# Designing a minibinder against signal peptidase I

The target is signal peptidase I from *Acidithiobacillus ferrooxidans*, or possibly one domain of it. Enzymes of this family cleave signal peptides from exported proteins.

Target sequence: MHYGISIDPQYESCLPWSNFLVHYEQPKTLHVGELVLFHYHKEDVITKGDKPILVVKYVAALPGDTIRIQKDGSVWIDGKYWGKRWLIPWAQMKHLKILQPGTYTVQKGHVLMMGTTTGSYDGRYWGTVPDQNILGRAWVL

Starting binder, 93 residues: NSYRRLRRHFLEKAEEAGDPGEARKYRELARMLKERPEKLVYLFFESARAREEARSERDFRRRLRRLARESGVDASLVLFMGMPFHVVSSHHQ

Predicted starting complex, target first:
């Protein structure tokens, strides 16, 4: 049994911490709407350093699902409006991975990970991640 | 609701368990999550704290048994949930 607590070390404004119970086991099956702890390569994020970035996000799309990103920033999953990409100043930095407008199908062995906050840098920008990056399912405590 | 999803997860683990004792412990976690969710969350955090503060595996087990006693929860359950426990930091938004 491999469980643990993931703590968000965000400092800003003494905001409530979001803490997660994590089951450190590769899920056999993922479902849209589940929270997942995964690591993301530093080359695709703002932070500098050699350590992988640990992230908790919602599963938004699974293999076979279609993601459409329009020039106006709107995001559609399987023909249903999902939301919009927020224009965030840091996302405009040249070294950030920003998925171009277009239609994308989630490939086998990949998953689209999305947050819901205004500042979420997620699959809207960096696209899908491989299943092997997944450390486990998470639940808000 | 996160607690409802977590309870479902524990019940699934109970059904998958090959060991009857393990299955019973998962069912007890599920029951606690429904009946006393704040207490279970407290036990998760205190188990993580005990792991961080313990000087040895023996000291860790002693701290978990004390936690169980003070919380009125069976020690075998608290040891089951706490012994493999890890604390990590993650980023989210």
């Amino acid at each position: 049994m491999h469980y643990g607590i993931s703590i968000d070390p965000q400092y800003e404004s003494c905001l409530p911490w979001s803490n997660f119970l994590v089951h450190y086991e590769q899920p056999k099956t993922l479902h849209v709407g589940e929270l997942v702890l995964f690591h993301y390569h530093k080359e695709d994020v703002i932070t500098k350093g050699d350590k992988p970035i640990l992230v908790v996000k919602y599963v938004a799309a699974l293999p076979g699902d279609t993601i459409r990103i329009q020039k106006d920033g709107s995001v559609w999953i399987d023909g249903k409006y999902w939301g919009k990409r927020w224009l965030i100043p840091w996302a405009q930095m040249k070294h950030l991975k920003i998925l171009q407008p277009g239609t994308y199908t989630v490939q086998k062995g990949h998953v689209l990970m999305m947050g819901t906050t205004t500042g979420s840098y997620d699959g809207r920008y960096w696209g899908t991640v491989p299943d092997q990056n997944i450390l486990g399912r998470a639940w808000v405590l | 609701n996160s607690y409802r999803r977590l309870r479902r997860h524990f019940l699934e683990k109970a059904e998958e368990a090959g060991d009857p004792g393990e299955a019973r412990k998962y069912r007890e976690l599920a029951r606690m999550l429904k009946e006393r969710p704040e207490k279970l969350v407290y036990l998760f955090f205190e188990s993580a704290r005990a792991r961080e503060e313990a000087r040895s595996e023996r000291d860790f087990r002693r701290r978990l048994r004390r936690l169980a006693r003070e919380s009125g929860v069976d020690a075998s359950l608290v040891l089951f949930m706490g012994m493999p426990f890890h604390v990590v930091s993650s980023h989210h938004q």

The site spans the target's N-terminal strand around Tyr3 and Ile5, neighbouring strands bearing Leu21 and Val56, and the C-terminal Trp139, Val140 and Leu141. Every structure here is predicted, and every outcome is computed from those models rather than measured. Mutations are always in the binder, and each variant is made from and compared with the parent, the best design so far.

## The helical face and the strand edge

The first variant changes serine 2 to tryptophan and phenylalanine 85 to histidine. The serine hydrogen-bonds to the backbone of target Val140, and the phenylalanine rests on target Ile5. This presumably makes the binder far inferior to the parent. No reliable complex emerges; crowding at position 2 or added polarity at 85 could be responsible.

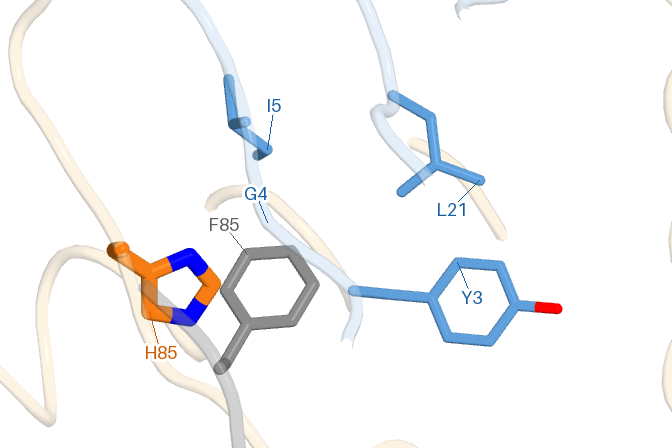
Phenylalanine 85 to histidine, overlaid on the parent's pose near target Tyr3, Ile5 and Leu21, with the old side chain gray, the new one orange and target residues blue. Only one of the repeated predictions is pictured each time, with dashes for its possible hydrogen bonds; the text follows the consensus of the predictions, so the two can differ.

Next come phenylalanine 45 to arginine, histidine 86 to isoleucine and serine 90 to valine. In the parent, these respectively contact target Ile5 and Asn19, pair with the Ile5 backbone, and graze Asp8 and Pro9. The predicted outcome is a large loss of affinity. The binder has no dependable placement, and a charge against greasy Ile5 is one plausible cause.

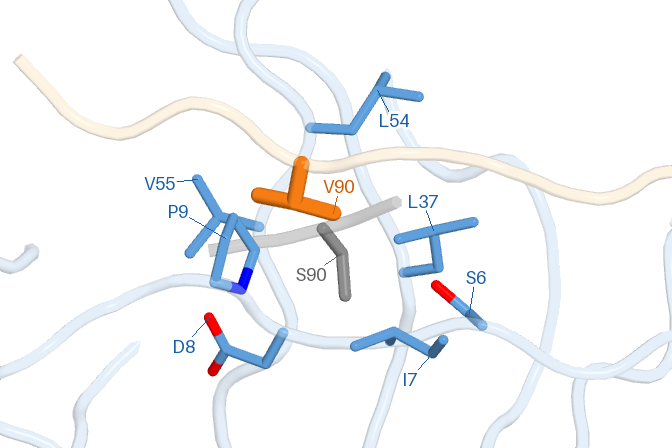
Serine 90 to valine, near target Ile7, Asp8 and Pro9.

Phenylalanine 10 to leucine, at a contact with target Tyr3, is paired with glutamate 52 to glutamine, which has no lasting target contact. Relative to the parent, predicted binding deteriorates. Neither new residue holds on to the target, suggesting that leucine cannot replace the ring's contact with Tyr3.

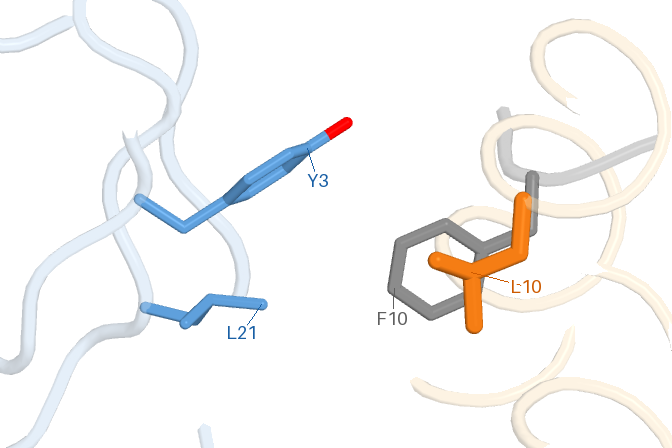
Phenylalanine 10 to leucine, beside target Tyr3 and Leu21.

Another variant carries lysine 13 to threonine and histidine 92 to isoleucine. The lysine lies on target His23 and forms a salt bridge with Glu25, while the histidine skims Gln10. The binder is predicted to perform like the parent, which is retained. The threonine now meets target Met1 and the isoleucine Leu15, so either the salt bridge matters little or these contacts compensate.

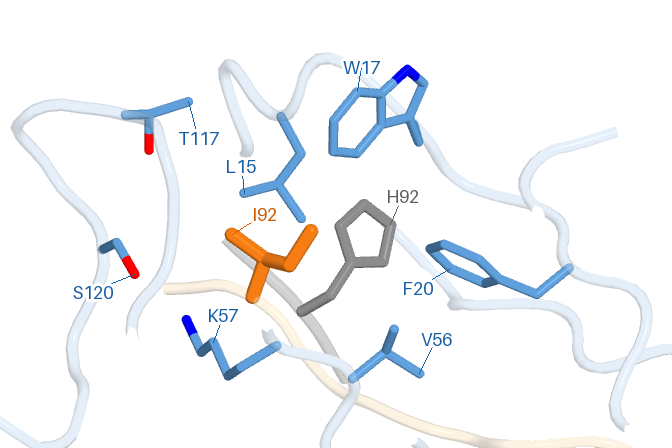
Histidine 92 to isoleucine, near target Leu15, Trp17 and Val56.

Phenylalanine 44 to tyrosine alters a ring lying against target Ile5 and Leu21; it comes with methionine 81 to glutamine, which has no persistent contact. This variant is expected to bind about as well, and the parent stays. The pose shifts and the tyrosine settles on target Leu21 and Leu141, apparently trading one hydrophobic contact for another.

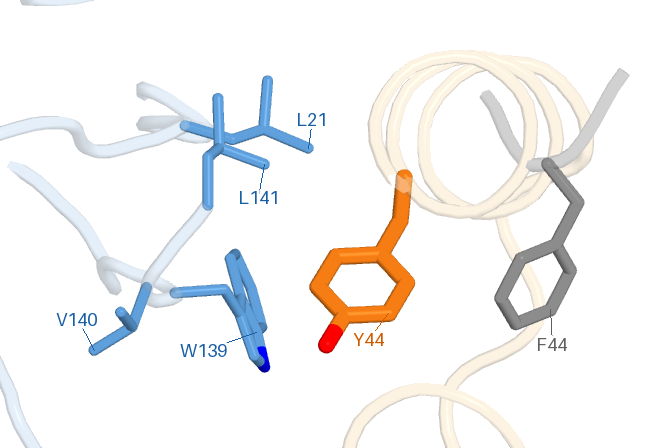
Phenylalanine 44 to tyrosine, with the parent overlaid on the new pose, near target Leu21, Trp139 and Leu141.

## The binder's tail and the hydrophobic patch

Histidine 9 to asparagine, serine 89 to tyrosine and histidine 91 to methionine are tested together. Binder His9 hydrogen-bonds to target Tyr3 and contacts Tyr3, His23 and Trp139. The serine brushes target Pro9 and Leu54, and binder His91 leans on target Ile53. For target binding, the mutations presumably leave the binder inferior to the parent. The asparagine keeps the hydrogen bond but packs against Trp139 alone. That loss may outweigh the tyrosine's new contact with target Ile7 and the methionine's backbone bond to Leu54.

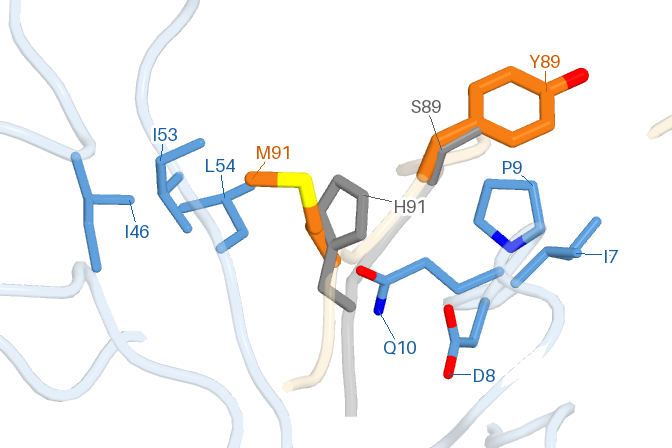
Histidine 91 to methionine and serine 89 to tyrosine, near target Ile7, Ile53 and Leu54.

Valine 41 to phenylalanine, at a contact with target Leu141, accompanies serine 90 to alanine, which sits loosely by target Asp8 and Pro9. A loss of affinity is predicted. The alanine makes only glancing contacts. The ring still meets Leu141, but binder Tyr3 no longer does, perhaps displaced by the extra bulk.

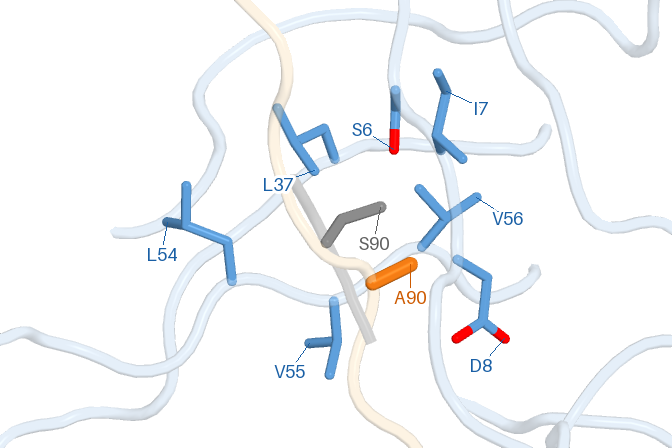
Serine 90 to alanine, among target Ser6, Asp8 and Leu54.

The following pair is arginine 5 to glutamate and glutamine 93 to leucine. The arginine hydrogen-bonds to the backbone of target Gly33, and the glutamine grazes Gly119 and Tyr121. Predicted binding improves, and this variant becomes the parent. The glutamate only brushes target Trp139, the leucine skims an aromatic cluster including Trp90 and Tyr121, and binder His91 picks up target Gln10. These light contacts explain little, though a negative charge may suit nearby target Arg137.

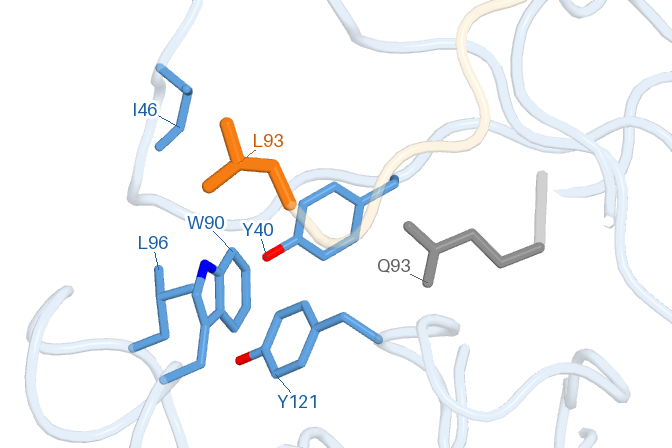
Glutamine 93 to leucine, with the parent overlaid on the new pose, near target Tyr40, Trp90 and Tyr121.

Phenylalanine 44 to methionine replaces the ring on target Ile5 and Leu21, while leucine 93 to glutamine reverses the mutation beside target Tyr121. The binder is predicted to outperform the parent and takes its place. The methionine touches target Ile5, Leu21 and Leu141 only lightly, and the glutamine rests on Tyr121. Binder Pro84 gains a backbone bond to target Tyr3, and binder Phe85 moves from target Ile5 to Leu21. A flexible side chain at 44 may let the strand edge seat better.

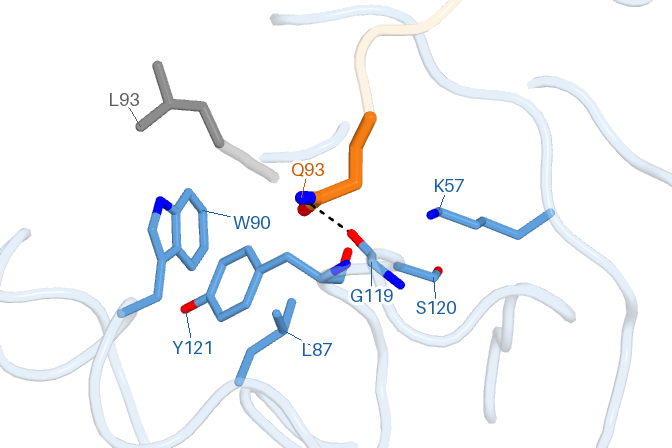
Leucine 93 to glutamine, with the parent overlaid on the new pose, near target Lys57, Trp90 and Tyr121.

## The surface around target Leu21

Leucine 6 to threonine is combined with serine 90 to arginine. The leucine nestles against target Leu21 and Trp139, and the serine now lies on Asp8. This variant is predicted to bind much worse. The arginine meets target Pro9. The threonine keeps Trp139 and bonds to the Val140 backbone but loses Leu21, while binder Ser2 and Val41 let go of the target's C-terminus. Poorer hydrophobic filling may unsettle this corner.

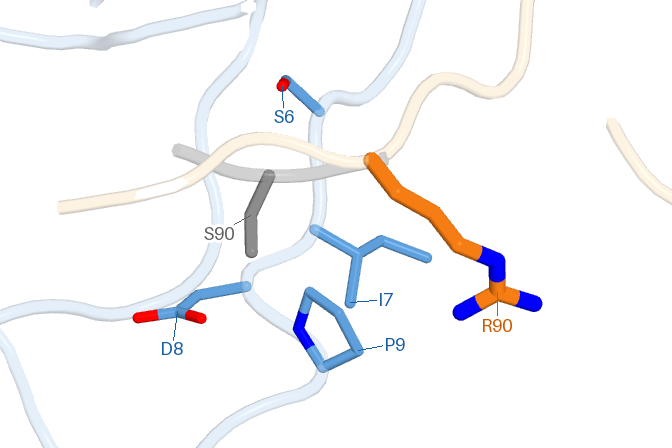
Serine 90 to arginine, beside target Asp8 and Pro9.

Glutamate 5 to glutamine and methionine 44 to glutamine both alter light contacts, the former with target Arg137 and Trp139, the latter with Ile5, Leu21 and Leu141. Together they presumably make a far poorer binder than the parent. No trustworthy pose results. An amide probably suits that hydrophobic patch badly, and the lost charge may also count.

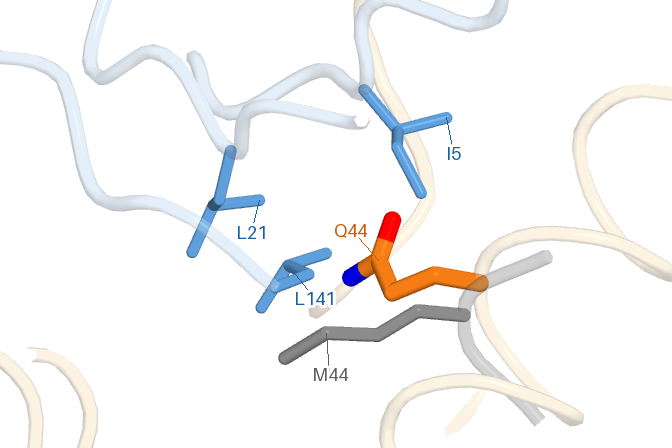
Methionine 44 to glutamine, facing target Ile5, Leu21 and Leu141.

One variant brings together leucine 6 to alanine, lysine 13 to arginine and proline 84 to glutamate. The leucine contacts target Leu21 and Trp139, the lysine Met1 and His23, and the proline Tyr3. The predicted result is a loss of affinity. The arginine hydrogen-bonds to target Tyr3 and the glutamate to His2, but the alanine reaches only Trp139, and binder Phe45 loses target Leu141. The new polar bonds seemingly fail to repay the lost packing.

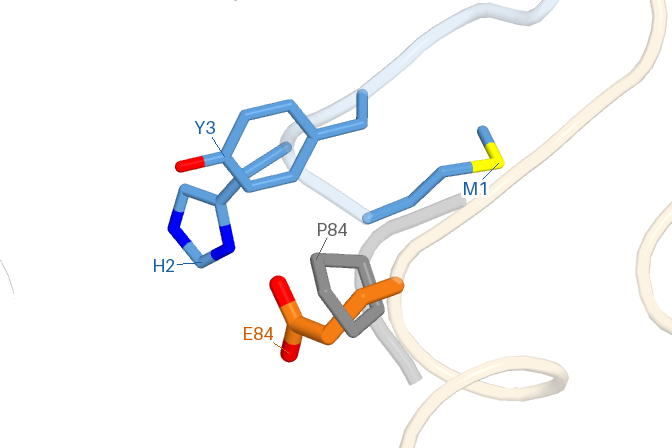
Proline 84 to glutamate, alongside target Met1, His2 and Tyr3.

Leucine 6 to glutamate, again at target Leu21 and Trp139, is joined by phenylalanine 45 to leucine, whose ring now spans target Ile5, Ile7, Asn19 and Leu141. Against the parent, modelled binding deteriorates sharply. The complex cannot be placed with confidence. Burying a carboxylate is probably costly, and leucine may cover less of the ring's surface.

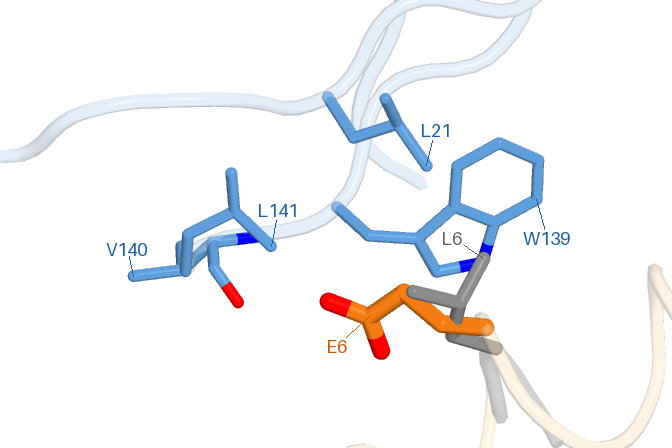
Leucine 6 to glutamate, overlaid on the parent's pose near target Leu21, Trp139 and Leu141.

Leucine 6 to phenylalanine and methionine 44 to phenylalanine put rings at positions that both border target Leu21. The binder is predicted to underperform the parent by a wide margin. It finds no convincing pose. Earlier parents accommodate phenylalanine at 44, so crowding from position 6, alone or with the other ring, seems likelier.

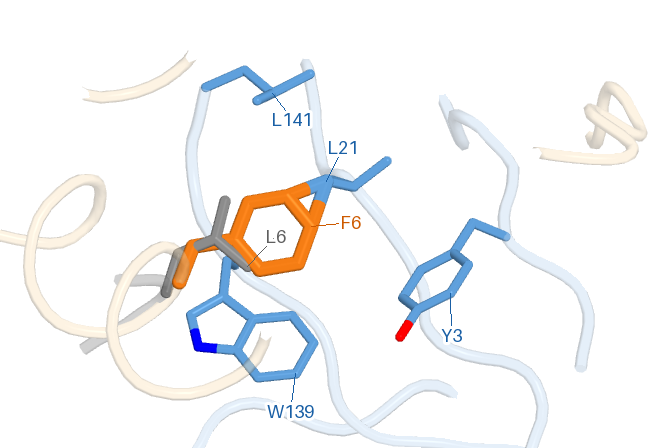
Leucine 6 to phenylalanine, among target Tyr3, Leu21 and Trp139.

## The two ends of the target chain

Tyrosine 3 to threonine and phenylalanine 45 to threonine replace rings that both touch target Leu141, the latter also covering Ile5, Ile7 and Asn19. This variant is expected to bind far worse. Position 3 loses contact, position 45 only grazes the two isoleucines, and the pose shifts, breaking binder Pro84's backbone bond to target Tyr3. Threonine is probably too small and polar for this surface.

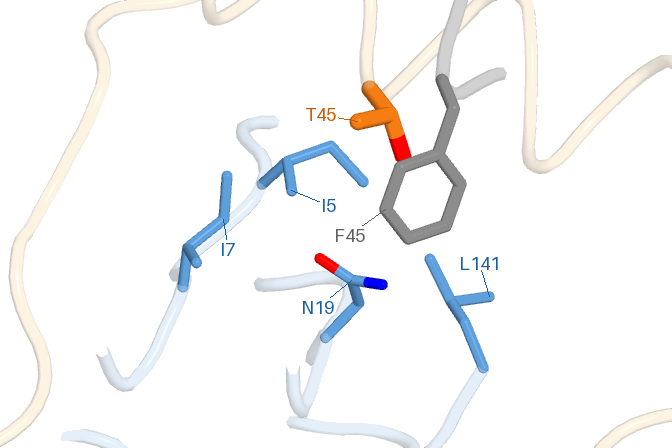
Phenylalanine 45 to threonine, near target Ile5, Ile7, Asn19 and Leu141.

Tyrosine 3 to isoleucine, at target Leu141, comes with valine 88 to methionine. The valine pairs with the backbone of target Ile5 and Ile7 and touches Ser6 and Tyr24. The result is presumably a binder far inferior to the parent. The isoleucine merely brushes target Val140, and the methionine keeps only Ser6. Losing both the Leu141 contact and this backbone pairing could explain the drop.

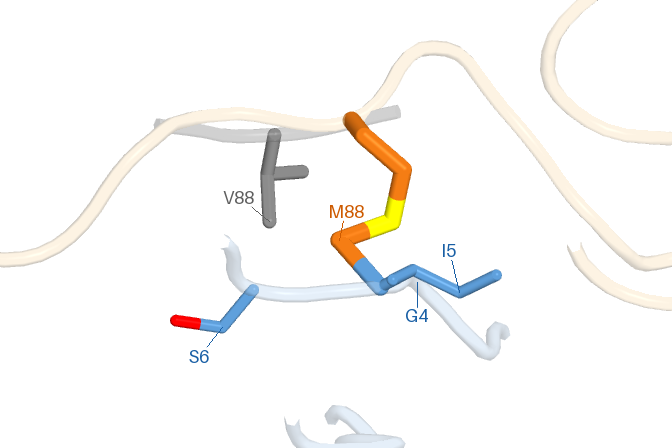
Valine 88 to methionine, with the parent overlaid on the new pose, beside target Gly4, Ile5 and Ser6.

Methionine 44 to arginine, facing target Ile5, Leu21 and Leu141, is paired with glutamine 93 to threonine, which rests on target Tyr121. The prediction is a large loss of affinity. No reliable complex forms in the model, plausibly because a charge fits that patch poorly.

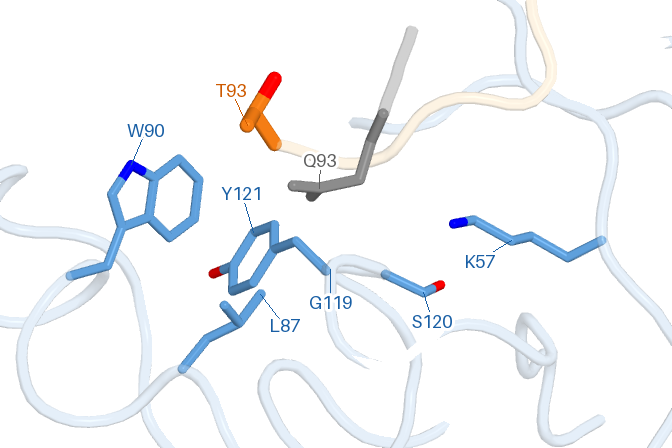
Glutamine 93 to threonine, overlaid on the parent's pose near target Lys57, Trp90 and Tyr121.

Methionine 83 to glutamate, proline 84 to isoleucine and valine 88 to aspartate flank the binder's strand. The methionine has no stable contact, the proline bonds to and rests on target Tyr3, and the valine lies along target Ile5 to Ile7, touching Tyr24. Predicted binding improves over the parent, and all three mutations are kept. The glutamate skims target His2 and the isoleucine preserves the Tyr3 contacts. The aspartate keeps the Ile5 backbone bond and hydrogen-bonds to Tyr24, while binder Met44 and Phe85 close onto target Ile5. Better anchoring of the strand is a reasonable inference, though no single mutation can be credited.

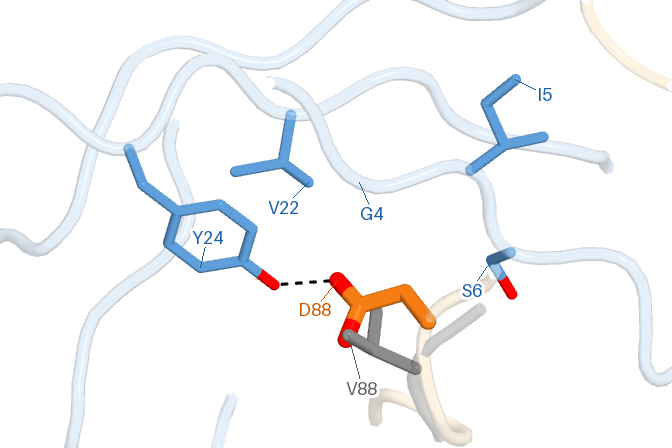
Valine 88 to aspartate, near target Gly4, Ile5 and Tyr24.

## The complete interface

That last variant is the best overall, with a confidently modelled interface and predicted binding far better than the start's. It carries arginine 5 to glutamate, which now forms a salt bridge with target Arg137, plus phenylalanine 44 to methionine, methionine 83 to glutamate, proline 84 to isoleucine and valine 88 to aspartate.

Final sequence: NSYRELRRHFLEKAEEAGDPGEARKYRELARMLKERPEKLVYLMFESARAREEARSERDFRRRLRRLARESGVDASLVLFMGEIFHVDSSHHQ

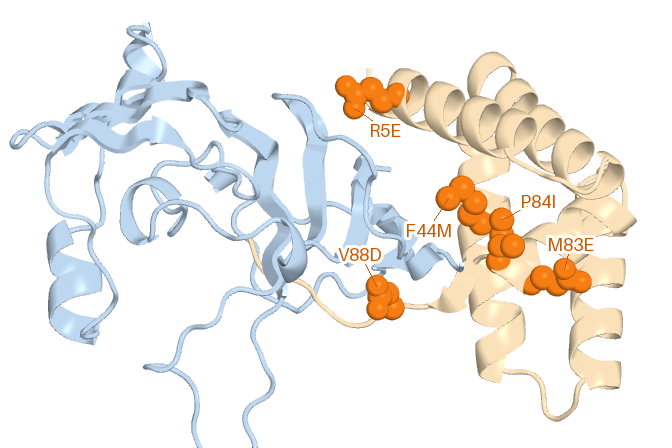
The final complex, with the target pale blue, the binder pale orange and side chains that differ from the start as orange spheres.

## What the target wants

Since mutations were always tested in groups, preferences at single positions are inferences. The predictions favor a binder that pairs its backbone with target Tyr3 and Ile5 through positions 84, 86 and 88, and covers target Ile5, Leu21, Trp139 and Leu141 with well-fitting hydrophobic side chains. That means leucine at 6, valine at 41, flexible methionine at 44 and aromatic rings at 3, 45 and 85. Binder His9 and Phe10 supply the rings that meet target Tyr3.

Polar groups are favored around the rim: a small serine at 2 for the target's Val140 backbone, and acidic residues at 5 and 88 for target Arg137 and Tyr24. The models argue against charged or amide side chains at 44, any of the tested replacements for leucine 6, smaller or charged residues at 45, extra bulk at 41, and changes that loosen the strand pairing.